Researcher: The target is small ribosomal subunit protein uS10 from Caldicellulosiruptor bescii: MSKAQRMRIKLKSFDYKLLEQSAKKIVETAKNTGAEVSGPVPLPTDREVITIIRAPHKYKDSREQFEIKTHKRLIDIIKPTQKTVDALMRVELPAGVDIEIKLKEV

The starting nanobody, numbered sequentially along its chain, is: EVQLVESGGGVVQPGGSLRLSCAASGFTIRIYLMAWYRQAAGIERELIASINILGSTKYVDSVKGRFTISRDNSENTMYLQMNSLRAEDTGLYYCARRMPGRPSLIYWGQGTLVTVSS

In silico complex, binder last:
């Protein structure tokens, strides 16, 4: 194998439960291939507030606010093997979970 | 916006060679599994070669020893060197990007036609 490398995986989701399940699945999958795993580490949650103004004649200043939170987790896989990468390619995450991957040197 | 643009297809005699290119934009090819698929008439696309984030390559048995997948991360371009071409290699060749966690979600290029005339 080449020099020590680290695969950094960032997961994002609006749904905390889906994010937790997905993070657990990735960690277990990597560990089952013998890779060393760090995390999941929570990252700061992104927050967006959406205000909807209802202005029918009798509800002149009625407002509704919706909060959209994007939860994030960081997982590092240290010295991933070919088996590790193959296993992760077969993992199926829910559609509501976004995944980003970076490759870093240790 | 993600785009994959294949080029290099053409007509070649059996035993000949072609080099296909896949220029990627909107993402960095280094951090994805990149692959070539082939589609013969009336058949579903089949995976023929892939290169993963660690640089490891895989090939279907029918092309091993004849085809070589590679990538140039500085040009964000993937290649397929095809040698010793056979009539059964005729088909539409697609560049594809695949993601961990999304085994059914494949981003496709438009395809480039390879014809091996006997």
């Amino acid at each position: 194998m080449s020099k020590a490398q680290r695969m950094r995986i960032k997961l994002k989701s609006f749904d905390y439960k889906l994010l937790e399940q997905s993070a657990k699945k990735i960690v277990e999958t990597a560990k089952n291939t013998g890779a060393e795993v760090s995390g999941p580490v929570p990252l700061p949650t992104d927050r967006e507030v959406i205000t909807i103004i209802r202005a029918p004649h009798k509800y002149k200043d009625s407002r509704e606010q919706f909060e959209i939170k994007t939860h994030k987790r960081l997982i590092d896989i240290i010295k991933p093997t070919q088996k590790t990468v193959d296993a992760l390619m077969r993992v199926e995450l829910p559609a509501g979970v976004d995944i980003e991957i970076k490759l870093k040197e240790v | 916006e993600v785009q994959l643009v294949e080029s290099g297809g053409g007509v070649v005699q059996p035993g000949g060679s072609l080099r296909l290119s896949c220029a990627a934009s909107g993402f960095t090819i280094r951090i994805y599994l990149m692959a070539w698929y082939r589609q013969a008439a009336g058949i579903e696309r089949e995976l023929i070669a892939s290169i993963n984030i660690l640089g490891s390559t895989k090939y279907v048995d029918s092309v091993k020893g004849r085809f070589t997948i590679s990538r140039d991360n500085s040009e964000n371009t993937m290649y397929l060197q095809m040698n010793s071409l056979r009539a059964e290699d005729t088909g539409l060749y697609y560049c594809a990007r695949r993601m961990p966690g999304r085994p059914s979600l494949i981003y496709w290029g438009q395809g480039t036609l390879v014809t091996v005339s006997s």

Modeller: Every structure here is predicted, and every verdict on binding is computed from those structures rather than measured.

Researcher: Binder N52, in CDR2, hydrogen-bonds to target Q82 and rests against V85 on the same helix. What does N52D do?

Modeller: The calculation favors it, and this mutant becomes the parent sequence. Aspartate stays against target V85, but loses the hydrogen bond and sits near the like-charged target D86. Binder R30 also loses target L103, and binder I53 loses target V85. These contacts don't explain the gain.

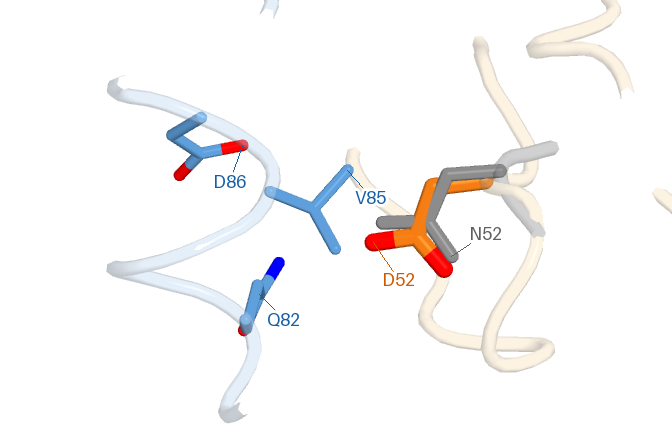
N52D beside target Q82, V85 and D86, with the old side chain gray, the new one orange and target residues blue. Throughout, dashed lines are the polar contacts of just the one model drawn; the text counts only contacts that most of the models share.

Researcher: In CDR1, binder I31 only grazes target I101. What about shortening it with I31V?

Modeller: The calculation has no preference, so I31 stays. Valine brushes target strand residues I101 and L103, apparently trading one marginal hydrophobic contact for another.

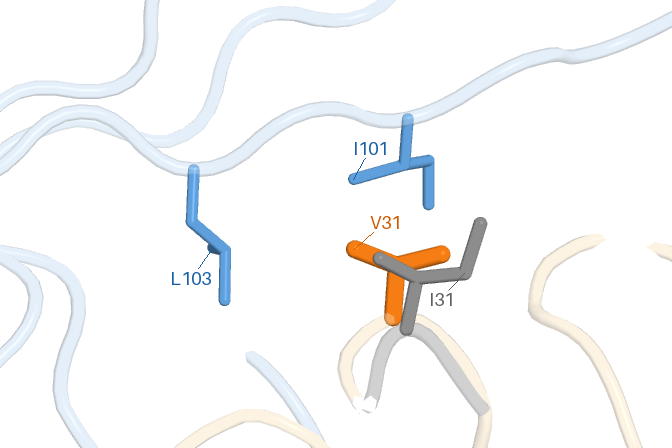
I31V with target I101 and L103.

Researcher: Binder R98, in CDR3, makes faint contact with target M89. How does R98L fare?

Modeller: It is strongly disfavored. The nanobody can't be placed reliably on the target, so there are no new contacts to interpret. Arginine's faint contact hardly accounts for this; a polar side chain here may help maintain the shape of CDR3.

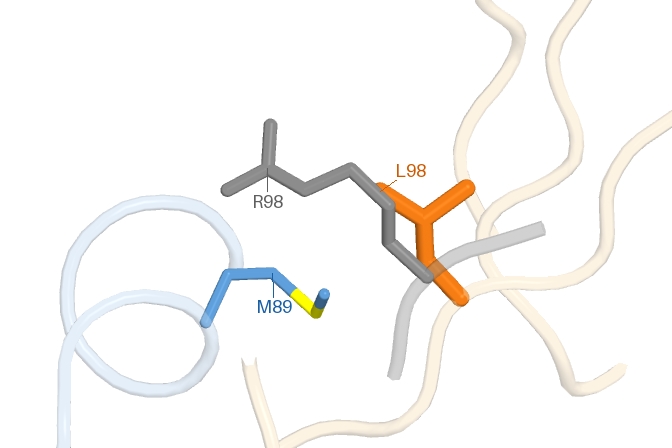
R98L with target M89.

Researcher: Binder I53, in CDR2, lies against target strand residue M7. What happens with I53Y?

Modeller: The calculation disfavors it heavily and yields no dependable binding arrangement. Tyrosine's large, hydroxyl-bearing ring may fit this nonpolar surface poorly, though that is only an inference.

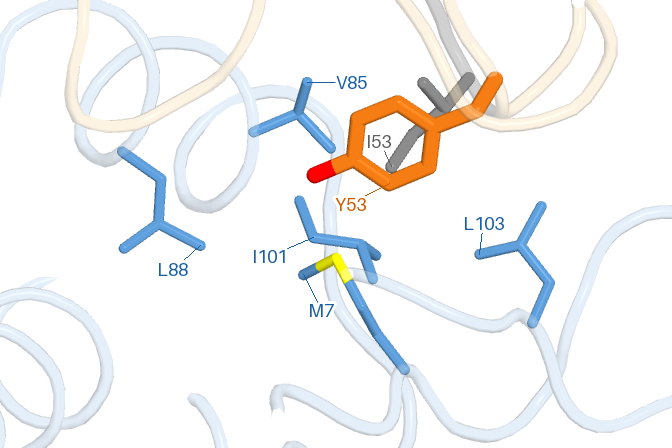
I53Y with target M7, V85, L88, I101 and L103.

Researcher: Binder K58 leans on target Q82 and forms a salt bridge with target D86. What does K58S change?

Modeller: The ranking is about the same, and the parent sequence keeps lysine. Serine loses the salt bridge and only just reaches target Q82. The charge pair seems to add little, perhaps because water competes for both partners.

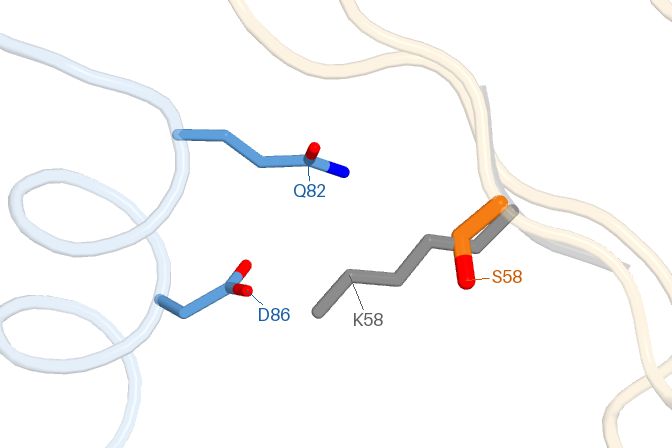
K58S with target Q82 and D86.

Researcher: Back at binder R98, which skims target M89, what about R98Q?

Modeller: It is neither favored nor disfavored, so R98 remains. Glutamine skims the same methionine, and binder I53 regains target V85. Positive charge appears dispensable here. Unlike leucine, glutamine shares arginine's polar tip, which may be why it is tolerated.

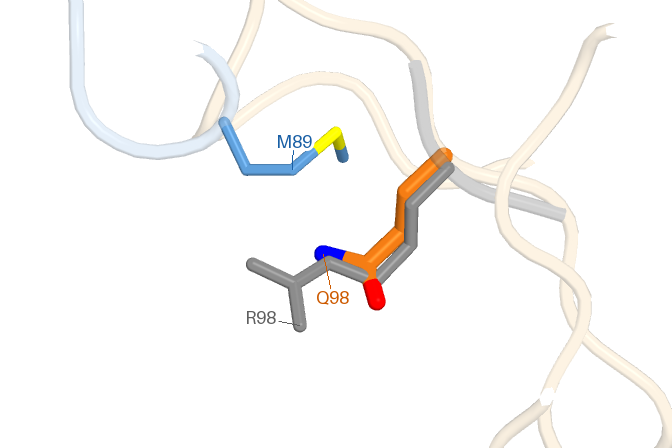
R98Q with target M89.

Researcher: Binder P100, in CDR3, sits against target L88, M89 and I101. How does P100I compare?

Modeller: This replacement is strongly favored and joins N52D in the parent sequence. Isoleucine keeps those contacts and also reaches target M7. It probably fills the hydrophobic surface between the target's helix and strands more fully, and removing proline's ring may also let the loop's backbone adjust.

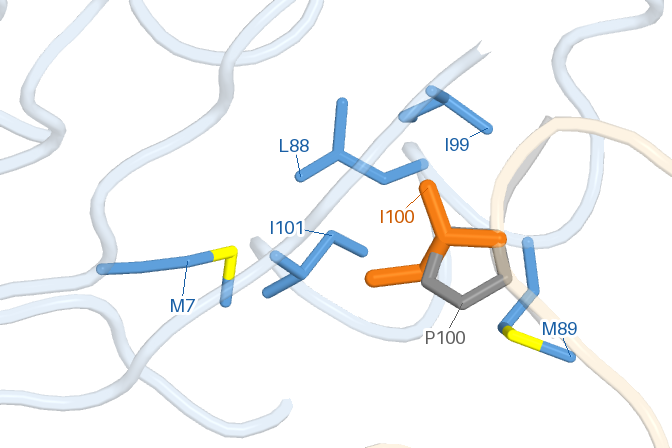
P100I with target M7, L88, M89, I99 and I101.

Researcher: In this parent sequence, binder R98 rests more firmly on target M89. What does R98N do?

Modeller: The calculation disfavors it. Asparagine still lies against target M89, so the contacts offer no explanation. Since glutamine is tolerated in the earlier background, length may matter here as well as polarity.

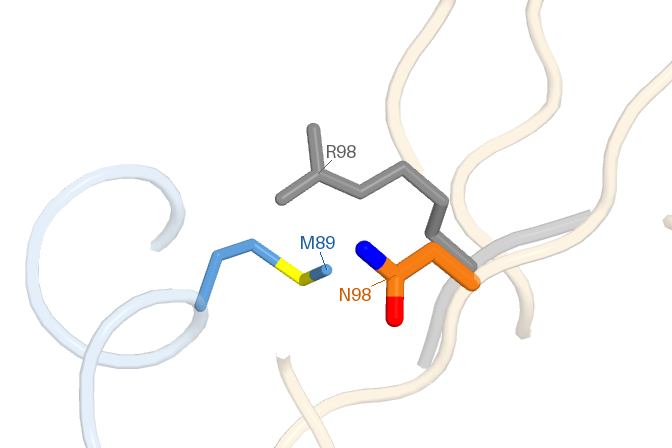
R98N with target M89.

Researcher: Binder K58 still touches target Q82 and pairs with target D86. And K58R?

Modeller: That comes out level, and lysine stays. Arginine reproduces both the contact and the salt bridge, as might be expected of another long, positively charged side chain.

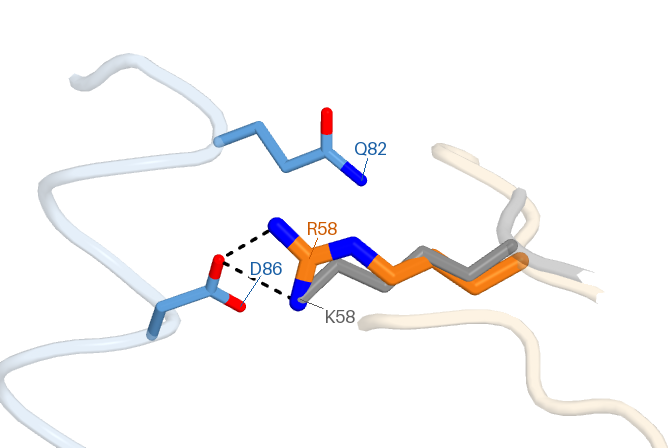
K58R with target Q82 and D86.

Researcher: Binder R102, in CDR3, hydrogen-bonds to the backbone of target L93, P94 and V97, and lies along that leucine. What happens with R102M?

Modeller: The mutant is disfavored. Methionine only brushes target V91, V97 and I99, although binder M99 gains contact with target I99. Arginine can donate hydrogen bonds to several backbone carbonyls at once. Methionine's side chain donates none, which likely loosens the predicted hold on this target loop.

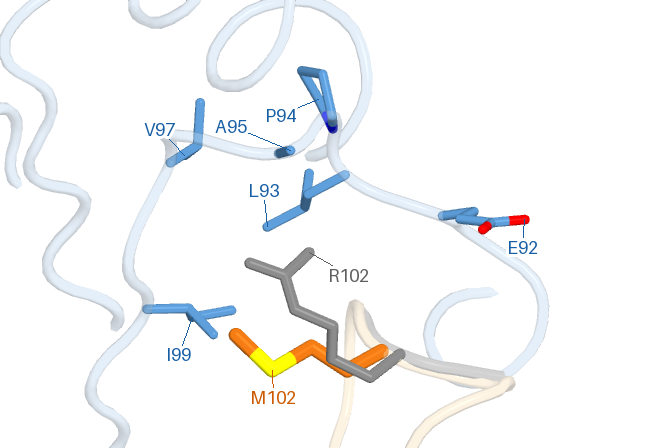
R102M with target E92, L93, P94, A95, V97 and I99.

Researcher: What about I31V, T57I and M99Q together? The old contacts are all light: binder I31 with target I101, binder T57 with target Q82, and binder M99 with target M89 and I99.

Modeller: The calculation rates this about equal to the parent sequence, so none is carried forward. Binder V31 settles against target I101, binder I57 has no consistent partner, and binder Q99 keeps methionine's light contacts. Binder I100 loses target M7. The replacements could be individually neutral or could offset one another.

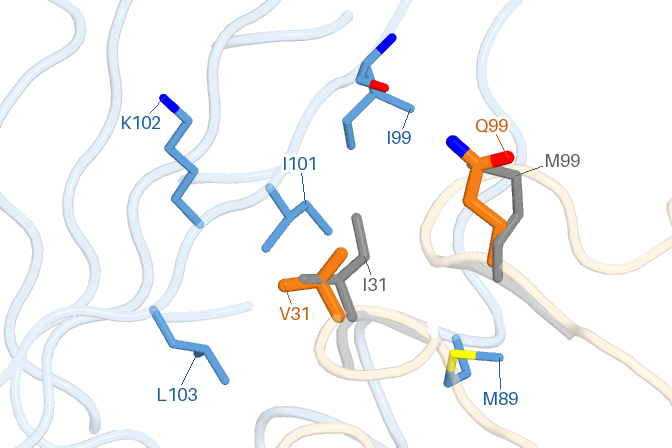
I31V and M99Q with target M89, I99, I101, K102 and L103.

Researcher: Binder R102 bonds to the target backbone at L93, P94 and V97. How does a polar replacement, R102N, do?

Modeller: It is disfavored by the calculation. Asparagine loses those bonds and merely grazes target V91. It can donate hydrogen bonds but is probably too short to deliver them. Taken with methionine, this suggests the position needs both reach and donor groups.

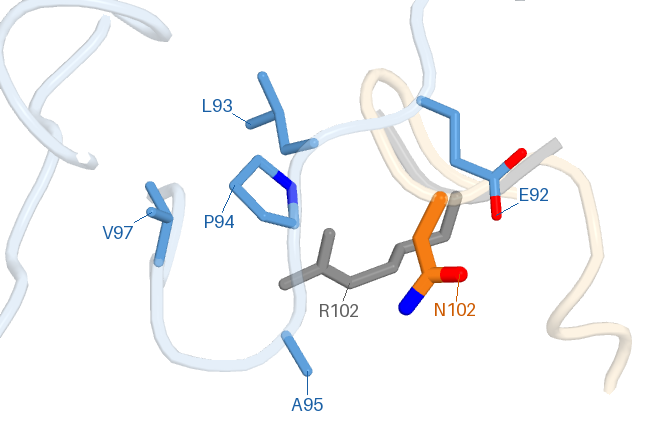
R102N with target E92, L93, P94, A95 and V97.

Researcher: Binder S56, in CDR2, sits against target Q82. What is the effect of S56D?

Modeller: There is no appreciable change, and serine is retained. Aspartate keeps the same contact, and its charge seems neither to find a partner nor to cause trouble.

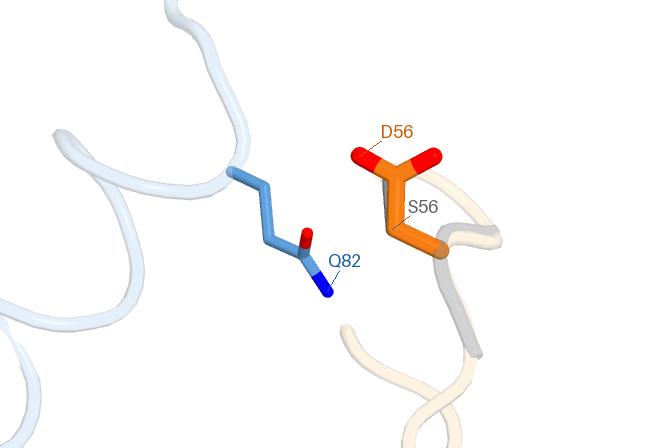
S56D with target Q82.

Researcher: Binder G101, in CDR3, shares a backbone-to-backbone hydrogen bond with target L93. What does G101Y do?

Modeller: The calculation disfavors it by a wide margin. The backbone bond survives and the ring contacts target L93 and I99, but binder R102 no longer lies along target L93. The added bulk may disturb its neighbor, or the loop may need a backbone shape that glycine adopts more easily.

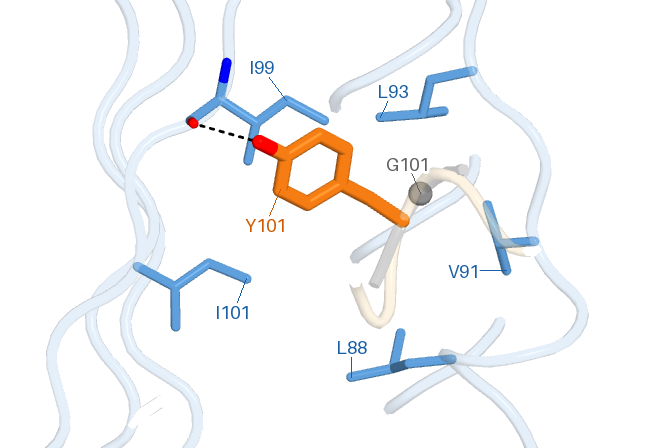
G101Y with target L88, V91, L93, I99 and I101.

Researcher: Consider I31V, I53L and M99D. Beforehand, binder I31 grazes target I101, binder I53 contacts target M7, V85 and L103, and binder M99 brushes target M89 and I99. What is the outcome?

Modeller: The combination is favored, and all three enter the parent sequence. Binder V31 rests against target I101 and L103, binder L53 shifts onto target I101, and binder D99 just reaches target M89. Binder I100 loses target M7. A closer hydrophobic fit along the target strand is a plausible reason, but this mutant can't assign credit to any one replacement.

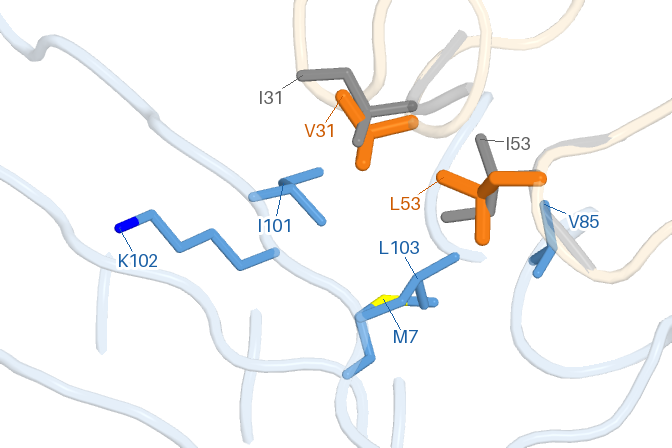
I53L and I31V with target M7, V85, I101, K102 and L103.

Researcher: Binder V31, L53 and I100 now all meet target I101. The valine also touches target L103, and binder I100 touches target L88 and M89. What about V31N, L53F and I100L together?

Modeller: That mutant is strongly disfavored. All three still contact target I101. Binder N31 hydrogen-bonds to the backbone of target L103, binder F53 adds target M7, V85 and M89, and binder L100 keeps target L88 while trading target M89 for I99. A polar group and a bulky ring may suit this shared hydrophobic patch poorly. That would agree with I53Y, but the effects can't be separated.

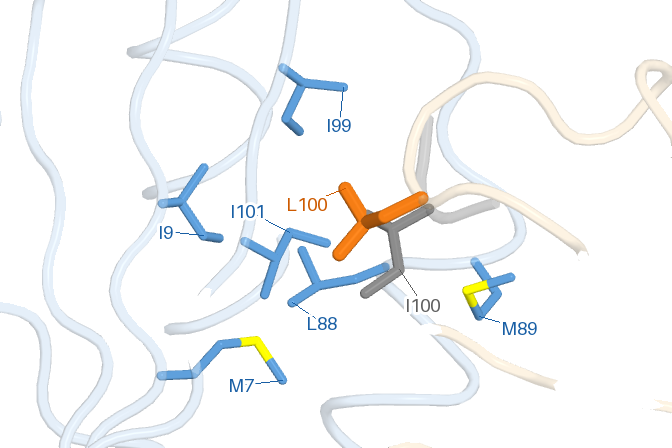
I100L with target M7, I9, L88, M89, I99 and I101.

Researcher: Binder D99 has only a glancing contact with target M89. What happens on reverting it with D99M?

Modeller: The two rank about alike, so D99 stays. Methionine brushes target M89 and I99, and binder I100 regains target M7. Aspartate therefore seems unnecessary for the earlier gain. With I31V neutral in an earlier background, that points toward I53L, alone or together with the valine.

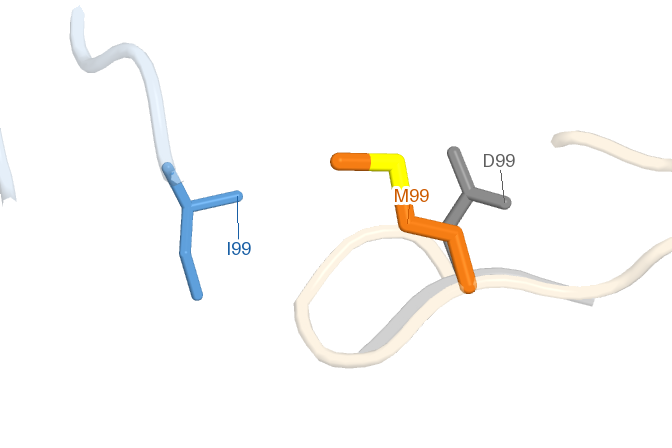
D99M with target I99.

Researcher: Binder G101 still has its backbone bond to target L93. How does G101L fare?

Modeller: The calculation disfavors it. Leucine keeps that bond, adds another to the backbone of target L88, and nestles among target I9, I26, L88, V91, L93 and I99. Binder L53 and I100 both gain target M7. However, binder R102 loses its packing against target L93, as with tyrosine, and binder P103 moves from target V91 to M89. Rearranging the loop may cost more than the extra contacts return.

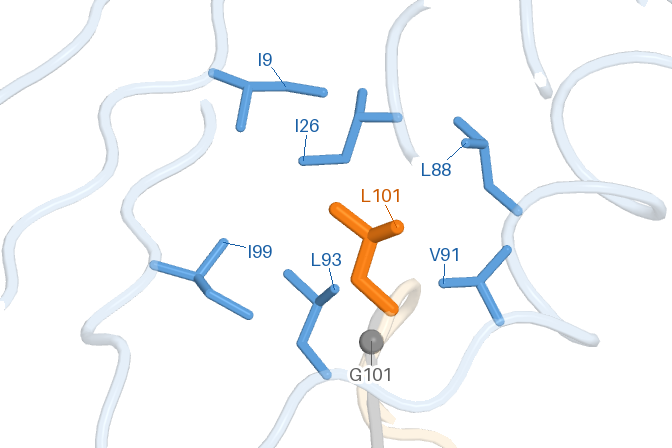
G101L with target I9, I26, L88, V91, L93 and I99.

Researcher: And D99E, I100P and G101L together? In the parent sequence, binder D99 skims target M89, binder I100 contacts target L88, M89 and I101, and binder G101 bonds to target L93.

Modeller: This combination is disfavored. Binder E99 and P100 keep their predecessors' contacts, and binder L101 makes the same ones as in the single mutant. Binder R102 gains target I99, binder P103 gains target M89, and binder S104 forms a backbone hydrogen bond with target E92. Yet the arginine again loses its packing against target L93. Earlier mutants make both proline and leucine suspects, though their shares here are unknown.

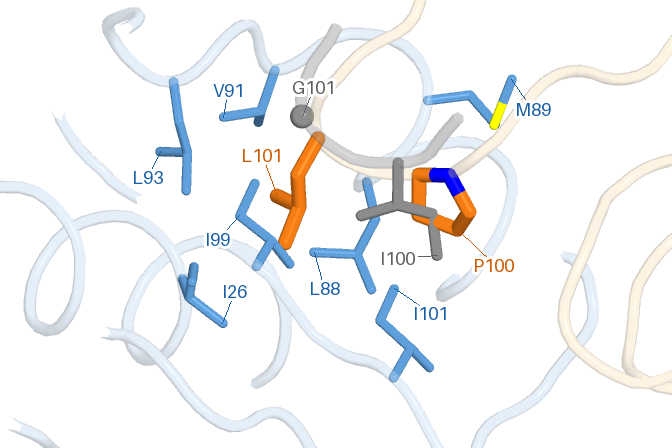
G101L and I100P with target I26, L88, M89, V91, L93, I99 and I101.

Researcher: Which design ranks best overall?

Modeller: The one carrying I31V, N52D, I53L, M99D and P100I. It is strongly favored over the start, and its interface is confidently predicted. Its sequence is: EVQLVESGGGVVQPGGSLRLSCAASGFTIRVYLMAWYRQAAGIERELIASIDLLGSTKYVDSVKGRFTISRDNSENTMYLQMNSLRAEDTGLYYCARRDIGRPSLIYWGQGTLVTVSS

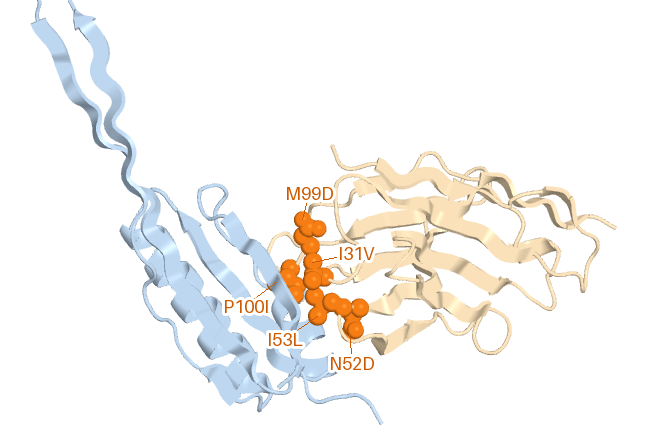
The whole final complex, with the target pale blue, the binder pale orange and side chains that differ from the start as orange spheres.

Researcher: What does this target want from a binder?

Modeller: The predictions favor moderately sized aliphatic side chains against the hydrophobic surface around target L88, M89, I101 and L103. Isoleucine at binder position 100 is the clearest case, with binder V31 and L53 supported as part of a combination. Along the target loop from L93 to V97, they favor binder G101 for its backbone bond and lack of bulk, followed by R102 for long-reaching hydrogen bond donors.

They also prefer aspartate to asparagine at binder position 52, and a long polar residue at 98, for reasons the contacts leave open. Binder positions 56, 58 and 99 tolerate the replacements tried, even the loss of a salt bridge. In the binder, the predictions argue against aromatic rings at 53, leucine or asparagine at 98, side chains lacking reach or donors at 102, and bulk at 101, even when it adds contacts.